Designing a nanobody against a DUF4258 domain-containing protein

A phenylalanine in a loop is the centerpiece of this binding site on the DUF4258 domain-containing protein from Anaerolineae bacterium. The starting nanobody surrounds its ring with framework and CDR side chains.

Target sequence: MTHIIRAHNIDYIVRVHALDNMRERFISDELVIKTLEEGELIEQAHGNDLCELHYFDDYFQEIVVIRVAVNEPQKAIITVIDDTRPKKE

Starting nanobody: QVKLEESGGGLVQAGGSLRLSCAASGRTSGIKVMGWFRQTPGKERELVAAIYLYDGTTHYADSVKGRFTISRDNAKSTVYLQMNSLKPEDTAVYYCAAKVRGLRDNYWGPGTQVTVSS

Folding the sequences together gives this model.
Amino acid sequence: MTHIIRAHNIDYIVRVHALDNMRERFISDELVIKTLEEGELIEQAHGNDLCELHYFDDYFQEIVVIRVAVNEPQKAIITVIDDTRPKKE
Amino acid sequence: QVKLEESGGGLVQAGGSLRLSCAASGRTSGIKVMGWFRQTPGKERELVAAIYLYDGTTHYADSVKGRFTISRDNAKSTVYLQMNSLKPEDTAVYYCAAKVRGLRDNYWGPGTQVTVSS
Repeated sequence: MTHIIRAHNIDYIVRVHALDNMRERFISDELVIKTLEEGELIEQAHGNDLCELHYFDDYFQEIVVIRVAVNEPQKAIITVIDDTRPKKE
Repeated sequence: QVKLEESGGGLVQAGGSLRLSCAASGRTSGIKVMGWFRQTPGKERELVAAIYLYDGTTHYADSVKGRFTISRDNAKSTVYLQMNSLKPEDTAVYYCAAKVRGLRDNYWGPGTQVTVSS
């Protein structure tokens, strides 16, 4: 079954690797959408855009860092990464 | 720091029900999400259900919607998976997982076998 995420009114096909990573890391579709719509474009290379979201989770008192790689010509989400750093004790 | 322990697996006929439990112990106050994954031999594990502990929001795989229910016991860090209308394709090892704030990797339980016979 093909998994699609709609962001910026564009339907992106989620590649298998990215979907597996989302599932492993408990990353929701909503967080991916937020990364694409509100995140910062930090890299463009070889047809891929890498977007990064930093947001403060007030309840857990942590900065959550999510990165999403999108191939814009193919409208495909290639990679989803939770890059949140460990909290210092 | 967090230890997860599943129970409730076993053998059941198609159409039957099982209830899985996952008890978390240790430093449980930082747990953000608990959920259930399942894995069959030769396949990657898949998310079955998750519950977000802040607000109780739940998520289900399409293949189990309407048949499985995830819930929690607020007094204990315990999460349940009620599995109804079981099918042979639900046969798998079921793993409990917990995402803890400040960590990338989940904590995982050792897994419990669920076998659904036709």

All structures and effects here come from computational assessment of the interface, with no experimental measurement. Numbering is sequential along each chain and follows no antibody scheme.

That phenylalanine, target Phe26, meets binder Val33, Phe37, Leu47, Ala50, Ala97, Lys99 and Asn106. Beside it, target Glu24 and Arg25 form hydrogen bonds with CDR3, while target Tyr59, Phe60 and Glu62 offer a second patch. Each variant makes swaps in the parent sequence, meaning the best nanobody so far, and is compared with it.

1. The variant p.Gly35Glu + p.Arg104Thr is predicted to diminish binding. Gly35 in CDR1 only grazes target Phe26, so glutamate may bring unwelcome bulk and charge to the ring. Arg104 in CDR3 has a backbone hydrogen bond to target Arg25 and a salt bridge to target Asp83, which threonine cannot replace. The variant has no reliable modelled pose, so its new contacts are unknown.

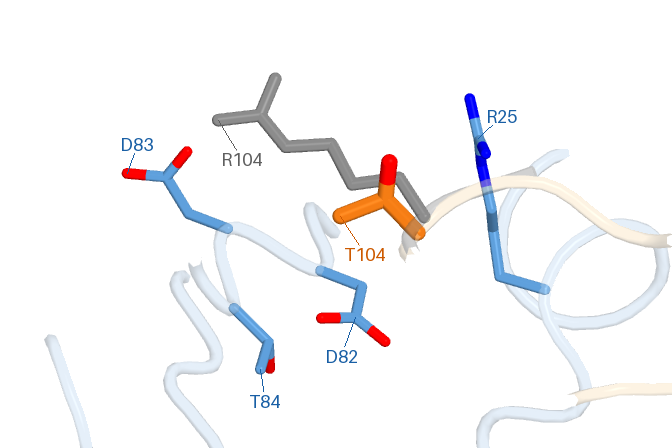
The p.Arg104Thr swap overlaid on the parent's pose, with the old side chain gray, the new one orange, and target Arg25, Asp82 and Asp83 blue. Throughout, dashed lines are the polar contacts of just the one model drawn; the text follows the consensus of the predictions, so the two can differ.

2. With p.Arg101His + p.Gly102Leu, predicted binding is reduced. In the parent's CDR3, Arg101 rests against target Phe60, and the Gly102 backbone hydrogen-bonds to target Glu62. Glycine allows backbone shapes that leucine disfavors, so the loop may be distorted, but the new arrangement is uncertain and either swap could be responsible.

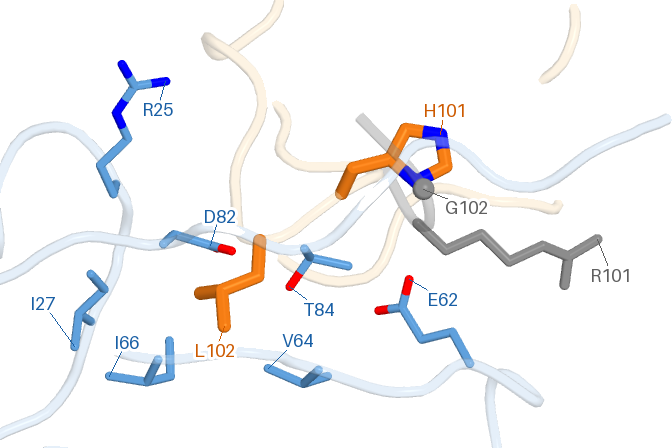
The p.Arg101His + p.Gly102Leu swaps overlaid on the parent's pose, with target Arg25, Glu62, Val64 and Asp82.

3. For p.Ala50Leu + p.Gly102Asn, the predicted effect is negative. Ala50 in CDR2 touches target Phe26, and leucine may take up space the ring needs. Binder Gly102 is again replaced, putting its bond to target Glu62 at risk. No dependable pose is available to test either explanation.

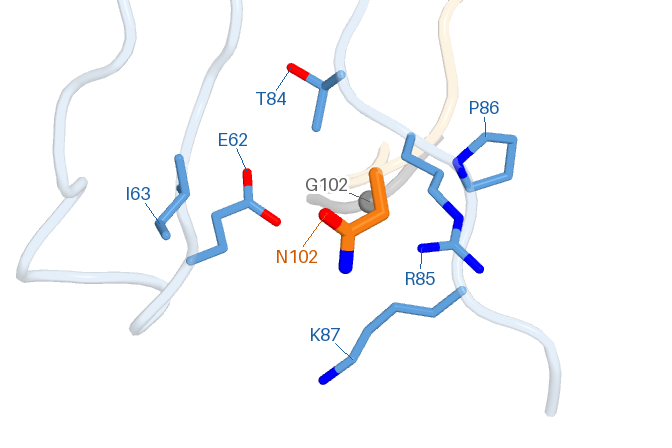
The p.Gly102Asn swap, with target Glu62, Ile63 and Thr84 through Lys87.

4. The pair p.Arg104Trp + p.Asn106His is predicted to diminish binding. Tryptophan removes the charge that pairs with target Asp83. Asn106 in CDR3 both hydrogen-bonds to the backbone of target Glu24 and lies against target Phe26, a double role that a histidine ring may fill poorly. The new side chains cannot be placed with confidence.

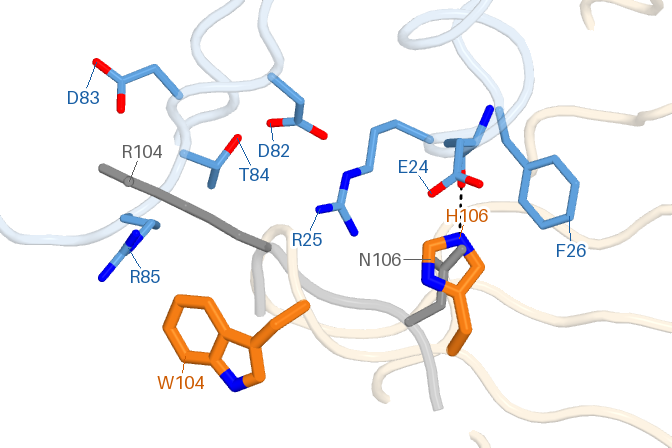
The p.Arg104Trp + p.Asn106His swaps, with target Glu24, Arg25, Phe26 and Asp83.

5. With p.Ala50Met + p.Ala97Ile, the predicted effect is negative. Both alanines, in CDR2 and CDR3 respectively, line the pocket that receives target Phe26. Larger hydrophobic side chains help when there is a cavity to fill, but here the ring may already fill it. Crowding remains an inference, since the variant's pose is unresolved.

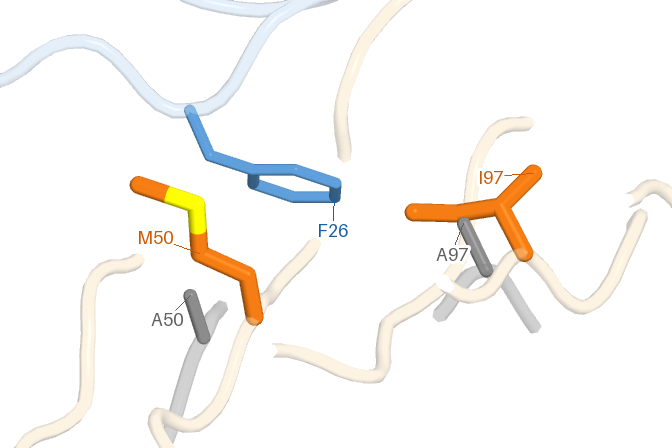
The p.Ala50Met + p.Ala97Ile swaps, with target Phe26.

6. For p.Gly35Asp + p.Tyr52Phe, predicted binding is reduced. Tyr52 in CDR2 hydrogen-bonds to the backbone of target Phe26, and phenylalanine lacks the hydroxyl for this. Aspartate at binder position 35 would also put a charge beside the target ring, where shedding water is costly. Both explanations are plausible, though no trustworthy pose supports them.

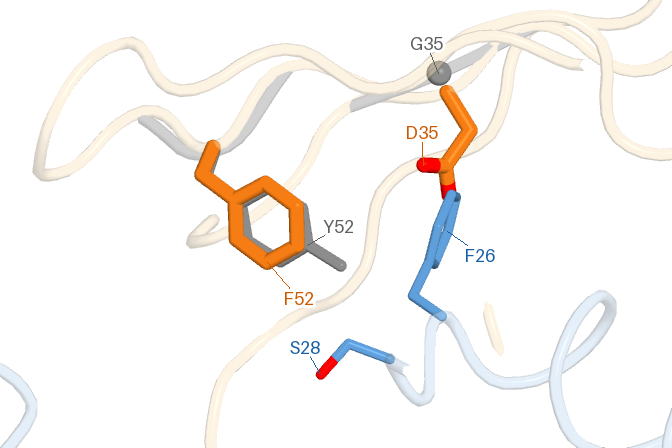
The p.Gly35Asp + p.Tyr52Phe swaps overlaid on the parent's pose, with target Phe26 and Ser28.

7. The variant p.Tyr54Val + p.Ala97Lys has a negative predicted effect. Tyr54 in CDR2 leans on target Tyr59, which the shorter valine may not reach. Lysine at binder position 97 would introduce a long, charged side chain where a methyl group meets target Phe26. How this variant would sit on the target is unclear.

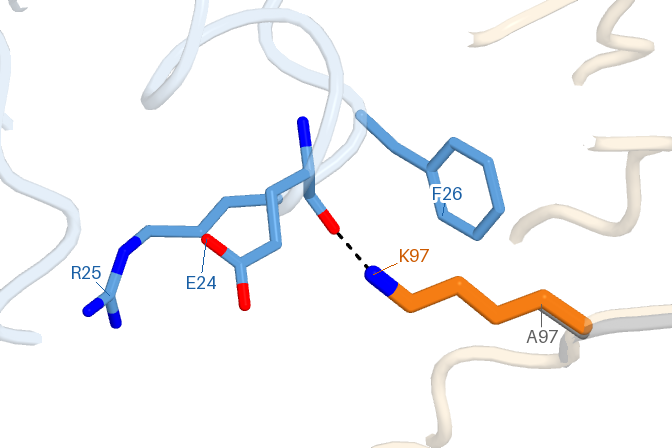
The p.Ala97Lys swap, with target Glu24, Arg25 and Phe26.

8. The combination p.Gly35Met + p.Asn106Ile is predicted to diminish binding. Isoleucine cannot make the side-chain hydrogen bond from binder Asn106 to target Glu24. Methionine is uncharged, so size may be a problem it shares with the acids tried at binder position 35, next to target Phe26. However, each came with another swap, and this pose is also uncertain.

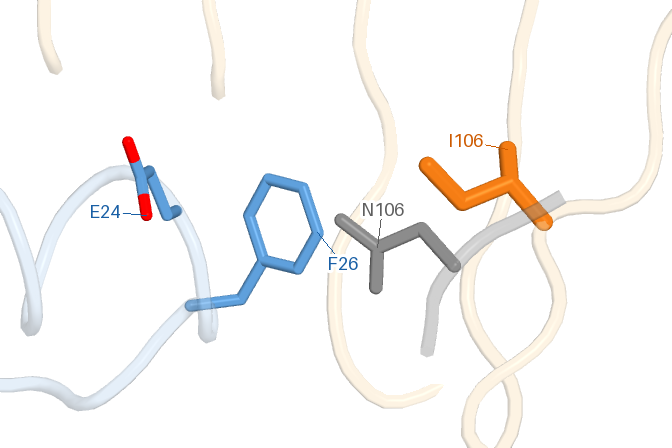
The p.Asn106Ile swap, with target Glu24 and Phe26.

9. With p.Ser29Asp + p.Tyr54Arg, predicted binding is improved. Binder Arg54 keeps the contact with target Tyr59 and adds salt bridges to target Asp57 and Asp58. Arginine seems suited to this patch because its long stem can lie along a ring while its tip reaches acids. Position 29 in CDR1 only brushes target Phe60 before and after, and binder Arg104 now approaches the similarly charged target Arg85. The contacts suggest a role for Arg54, but its effect is not isolated. Both swaps enter the parent sequence.

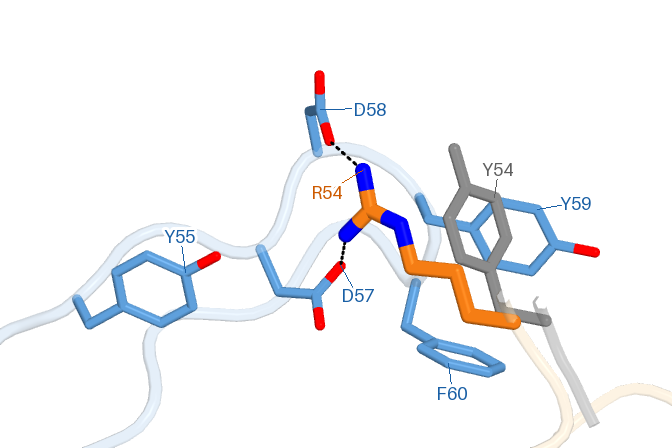
The p.Tyr54Arg swap, with target Asp57, Asp58, Tyr59 and Phe60.

10. For p.Tyr52Glu + p.Lys99Ile, the predicted effect is strongly negative. Lys99 in CDR3 hydrogen-bonds to the backbone of target Arg25, flanks Phe26 and forms a salt bridge with Asp82. Isoleucine could preserve only the nonpolar contact. Glutamate at binder position 52 would probably also lose tyrosine's bond to the target Phe26 backbone. No reliable pose emerges, and the parent sequence stands.

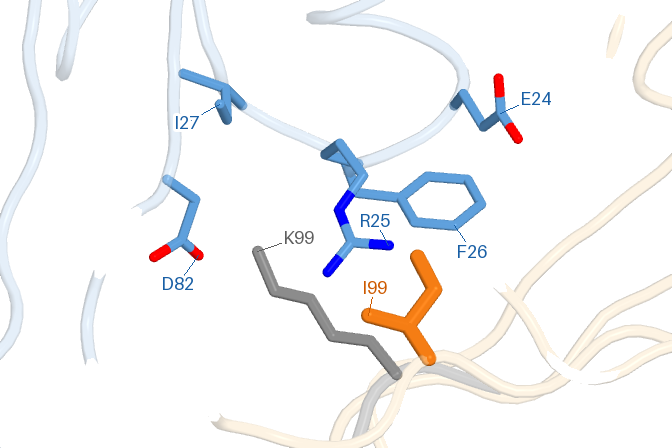
The p.Lys99Ile swap, with target Arg25, Phe26 and Asp82.

11. The variant p.Tyr52Trp + p.Arg104Tyr is predicted to boost binding. Binder position 52 trades its hydrogen bond for packing against target Phe26 and Ser28. Tyr104 keeps the binder's backbone bond to target Arg25 and now lies against that residue, giving up both the bridge to target Asp83 and the like-charge approach to Arg85. Broader aromatic contact may outweigh the lost polar bonds, even though binder Arg101 now sits near the positive target Lys87. Both swaps are carried forward.

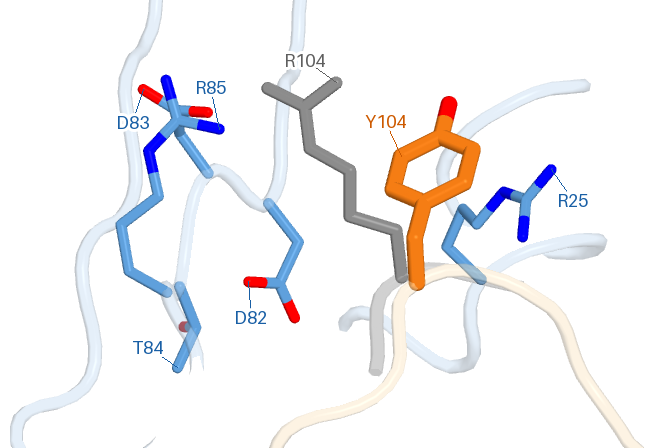
The p.Arg104Tyr swap, with target Arg25, Asp83 and Arg85.

12. With p.Arg101Ala + p.Tyr104Arg, the predicted effect is positive. Binder Ala101 still touches target Phe60, losing arginine's hydrogen bond to that backbone but also its likely repulsion from target Lys87. The restored Arg104 keeps its backbone bond to target Arg25, although a like-charge approach replaces tyrosine's packing. Binder Lys32 and Leu47 lose packing against target Glu62 and Phe26, respectively. Relief near Lys87 may help, but the contacts do not fully explain the gain. This variant becomes the parent sequence.

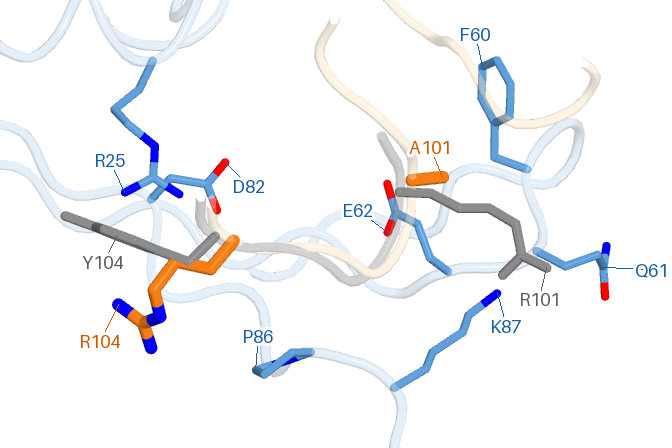
The p.Arg101Ala + p.Tyr104Arg swaps, with target Arg25, Phe60, Glu62 and Lys87.

13. For p.Gly35Asp + p.Asn106Leu, predicted binding is greatly reduced. Leucine is close to asparagine in size but lacks the amide that bonds to the target Glu24 backbone. Aspartate again replaces the glycine beside target Phe26. The pair may thus remove a useful polar group and bury a costly one, though its contacts cannot be established.

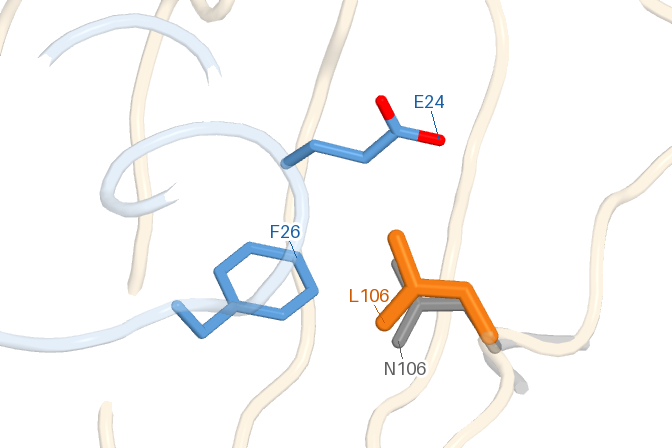
The p.Asn106Leu swap overlaid on the parent's pose, with target Glu24 and Phe26.

14. The pair p.Ile31Thr + p.Asn106Trp is predicted to diminish binding sharply. Ile31 in CDR1 has only glancing contact with target Phe60, whereas binder Asn106 engages target Glu24 and Phe26. Tryptophan may be too large for that position. Without a dependable pose, an effect of threonine on the shape of CDR1 also remains possible.

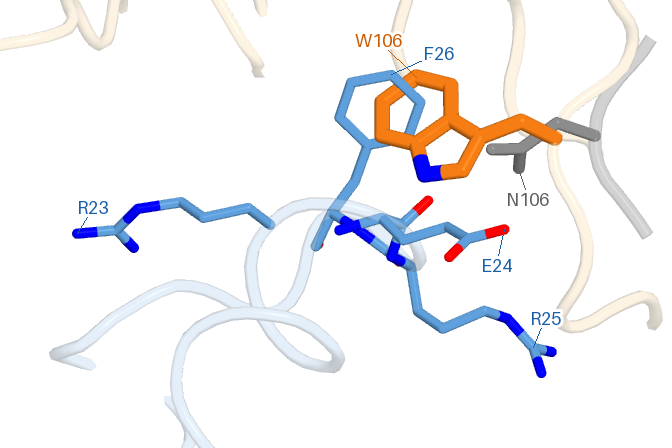
The p.Asn106Trp swap overlaid on the parent's pose, with target Arg23 through Phe26.

15. With p.Thr57Ser + p.Leu103Arg, predicted binding is improved. Position 57 in CDR2 makes no lasting contact with the target in either form. Leu103 in CDR3 makes none either, but arginine there forms a salt bridge with target Glu89, plausibly extending the interface at its rim. Framework Asp62 also comes to rest against target Met1. The swaps are not tested separately, and both are kept.

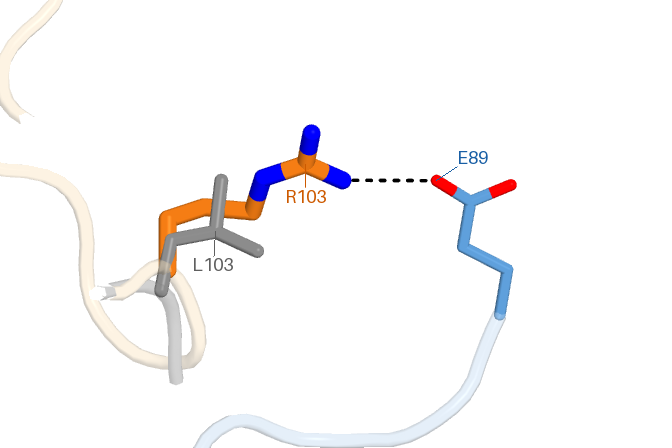
The p.Leu103Arg swap, with target Glu89.

16. For p.Lys32Asn + p.Arg104Leu, the predicted effect is strongly negative. Lys32 in CDR1 lies along target Phe60 and forms a salt bridge with target Glu62, and asparagine has neither its reach nor its charge. Binder Arg104 holds target Arg25 through its backbone, which leucine could in principle still do. This suggests that losing the lysine matters, but the pose is uncertain and neither swap is isolated.

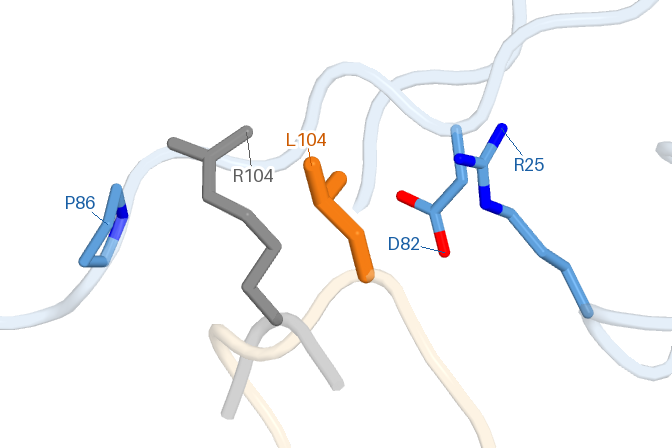
The p.Arg104Leu swap, with target Arg25, Asp82 and Pro86.

The best design is variant 15, which has a confidently modelled interface and far better predicted binding than the start. It carries p.Ser29Asp + p.Tyr52Trp + p.Tyr54Arg + p.Thr57Ser + p.Arg101Ala + p.Leu103Arg.

Final nanobody: QVKLEESGGGLVQAGGSLRLSCAASGRTDGIKVMGWFRQTPGKERELVAAIWLRDGSTHYADSVKGRFTISRDNAKSTVYLQMNSLKPEDTAVYYCAAKVAGRRDNYWGPGTQVTVSS

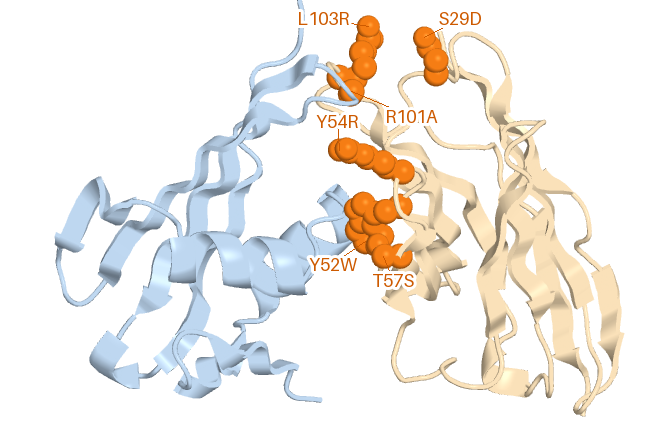
The whole final complex, with the target pale blue, the binder pale orange and the side chains that differ from the start as orange spheres.

The predictions favor a binder that encloses target Phe26 while leaving it room. Binder Gly35, Ala50 and Ala97 stay small, while Val33, Phe37 and Trp52 supply hydrophobic walls. Binder Asn106 and Lys99 touch the ring too, and their polar ends hold the neighboring target backbone, with the lysine also pairing with target Asp82. Binder Gly102 and Arg104 contribute backbone hydrogen bonds.

Around this core, the predictions favor long, positive side chains near target acids: binder Lys32 for Glu62, and binder Arg103 for Glu89. Binder Arg54 may fit this pattern, although in the final model it keeps only its contact with target Tyr59. Near target Lys87, a small neutral residue at binder position 101 appears preferable.

Because the swaps come in pairs, these preferences are inferences. With that limit, the predictions argue against adding bulk or charge at binder positions 35, 50 and 97, replacing Gly102, or giving up the polar groups of Lys32, Lys99 and Asn106.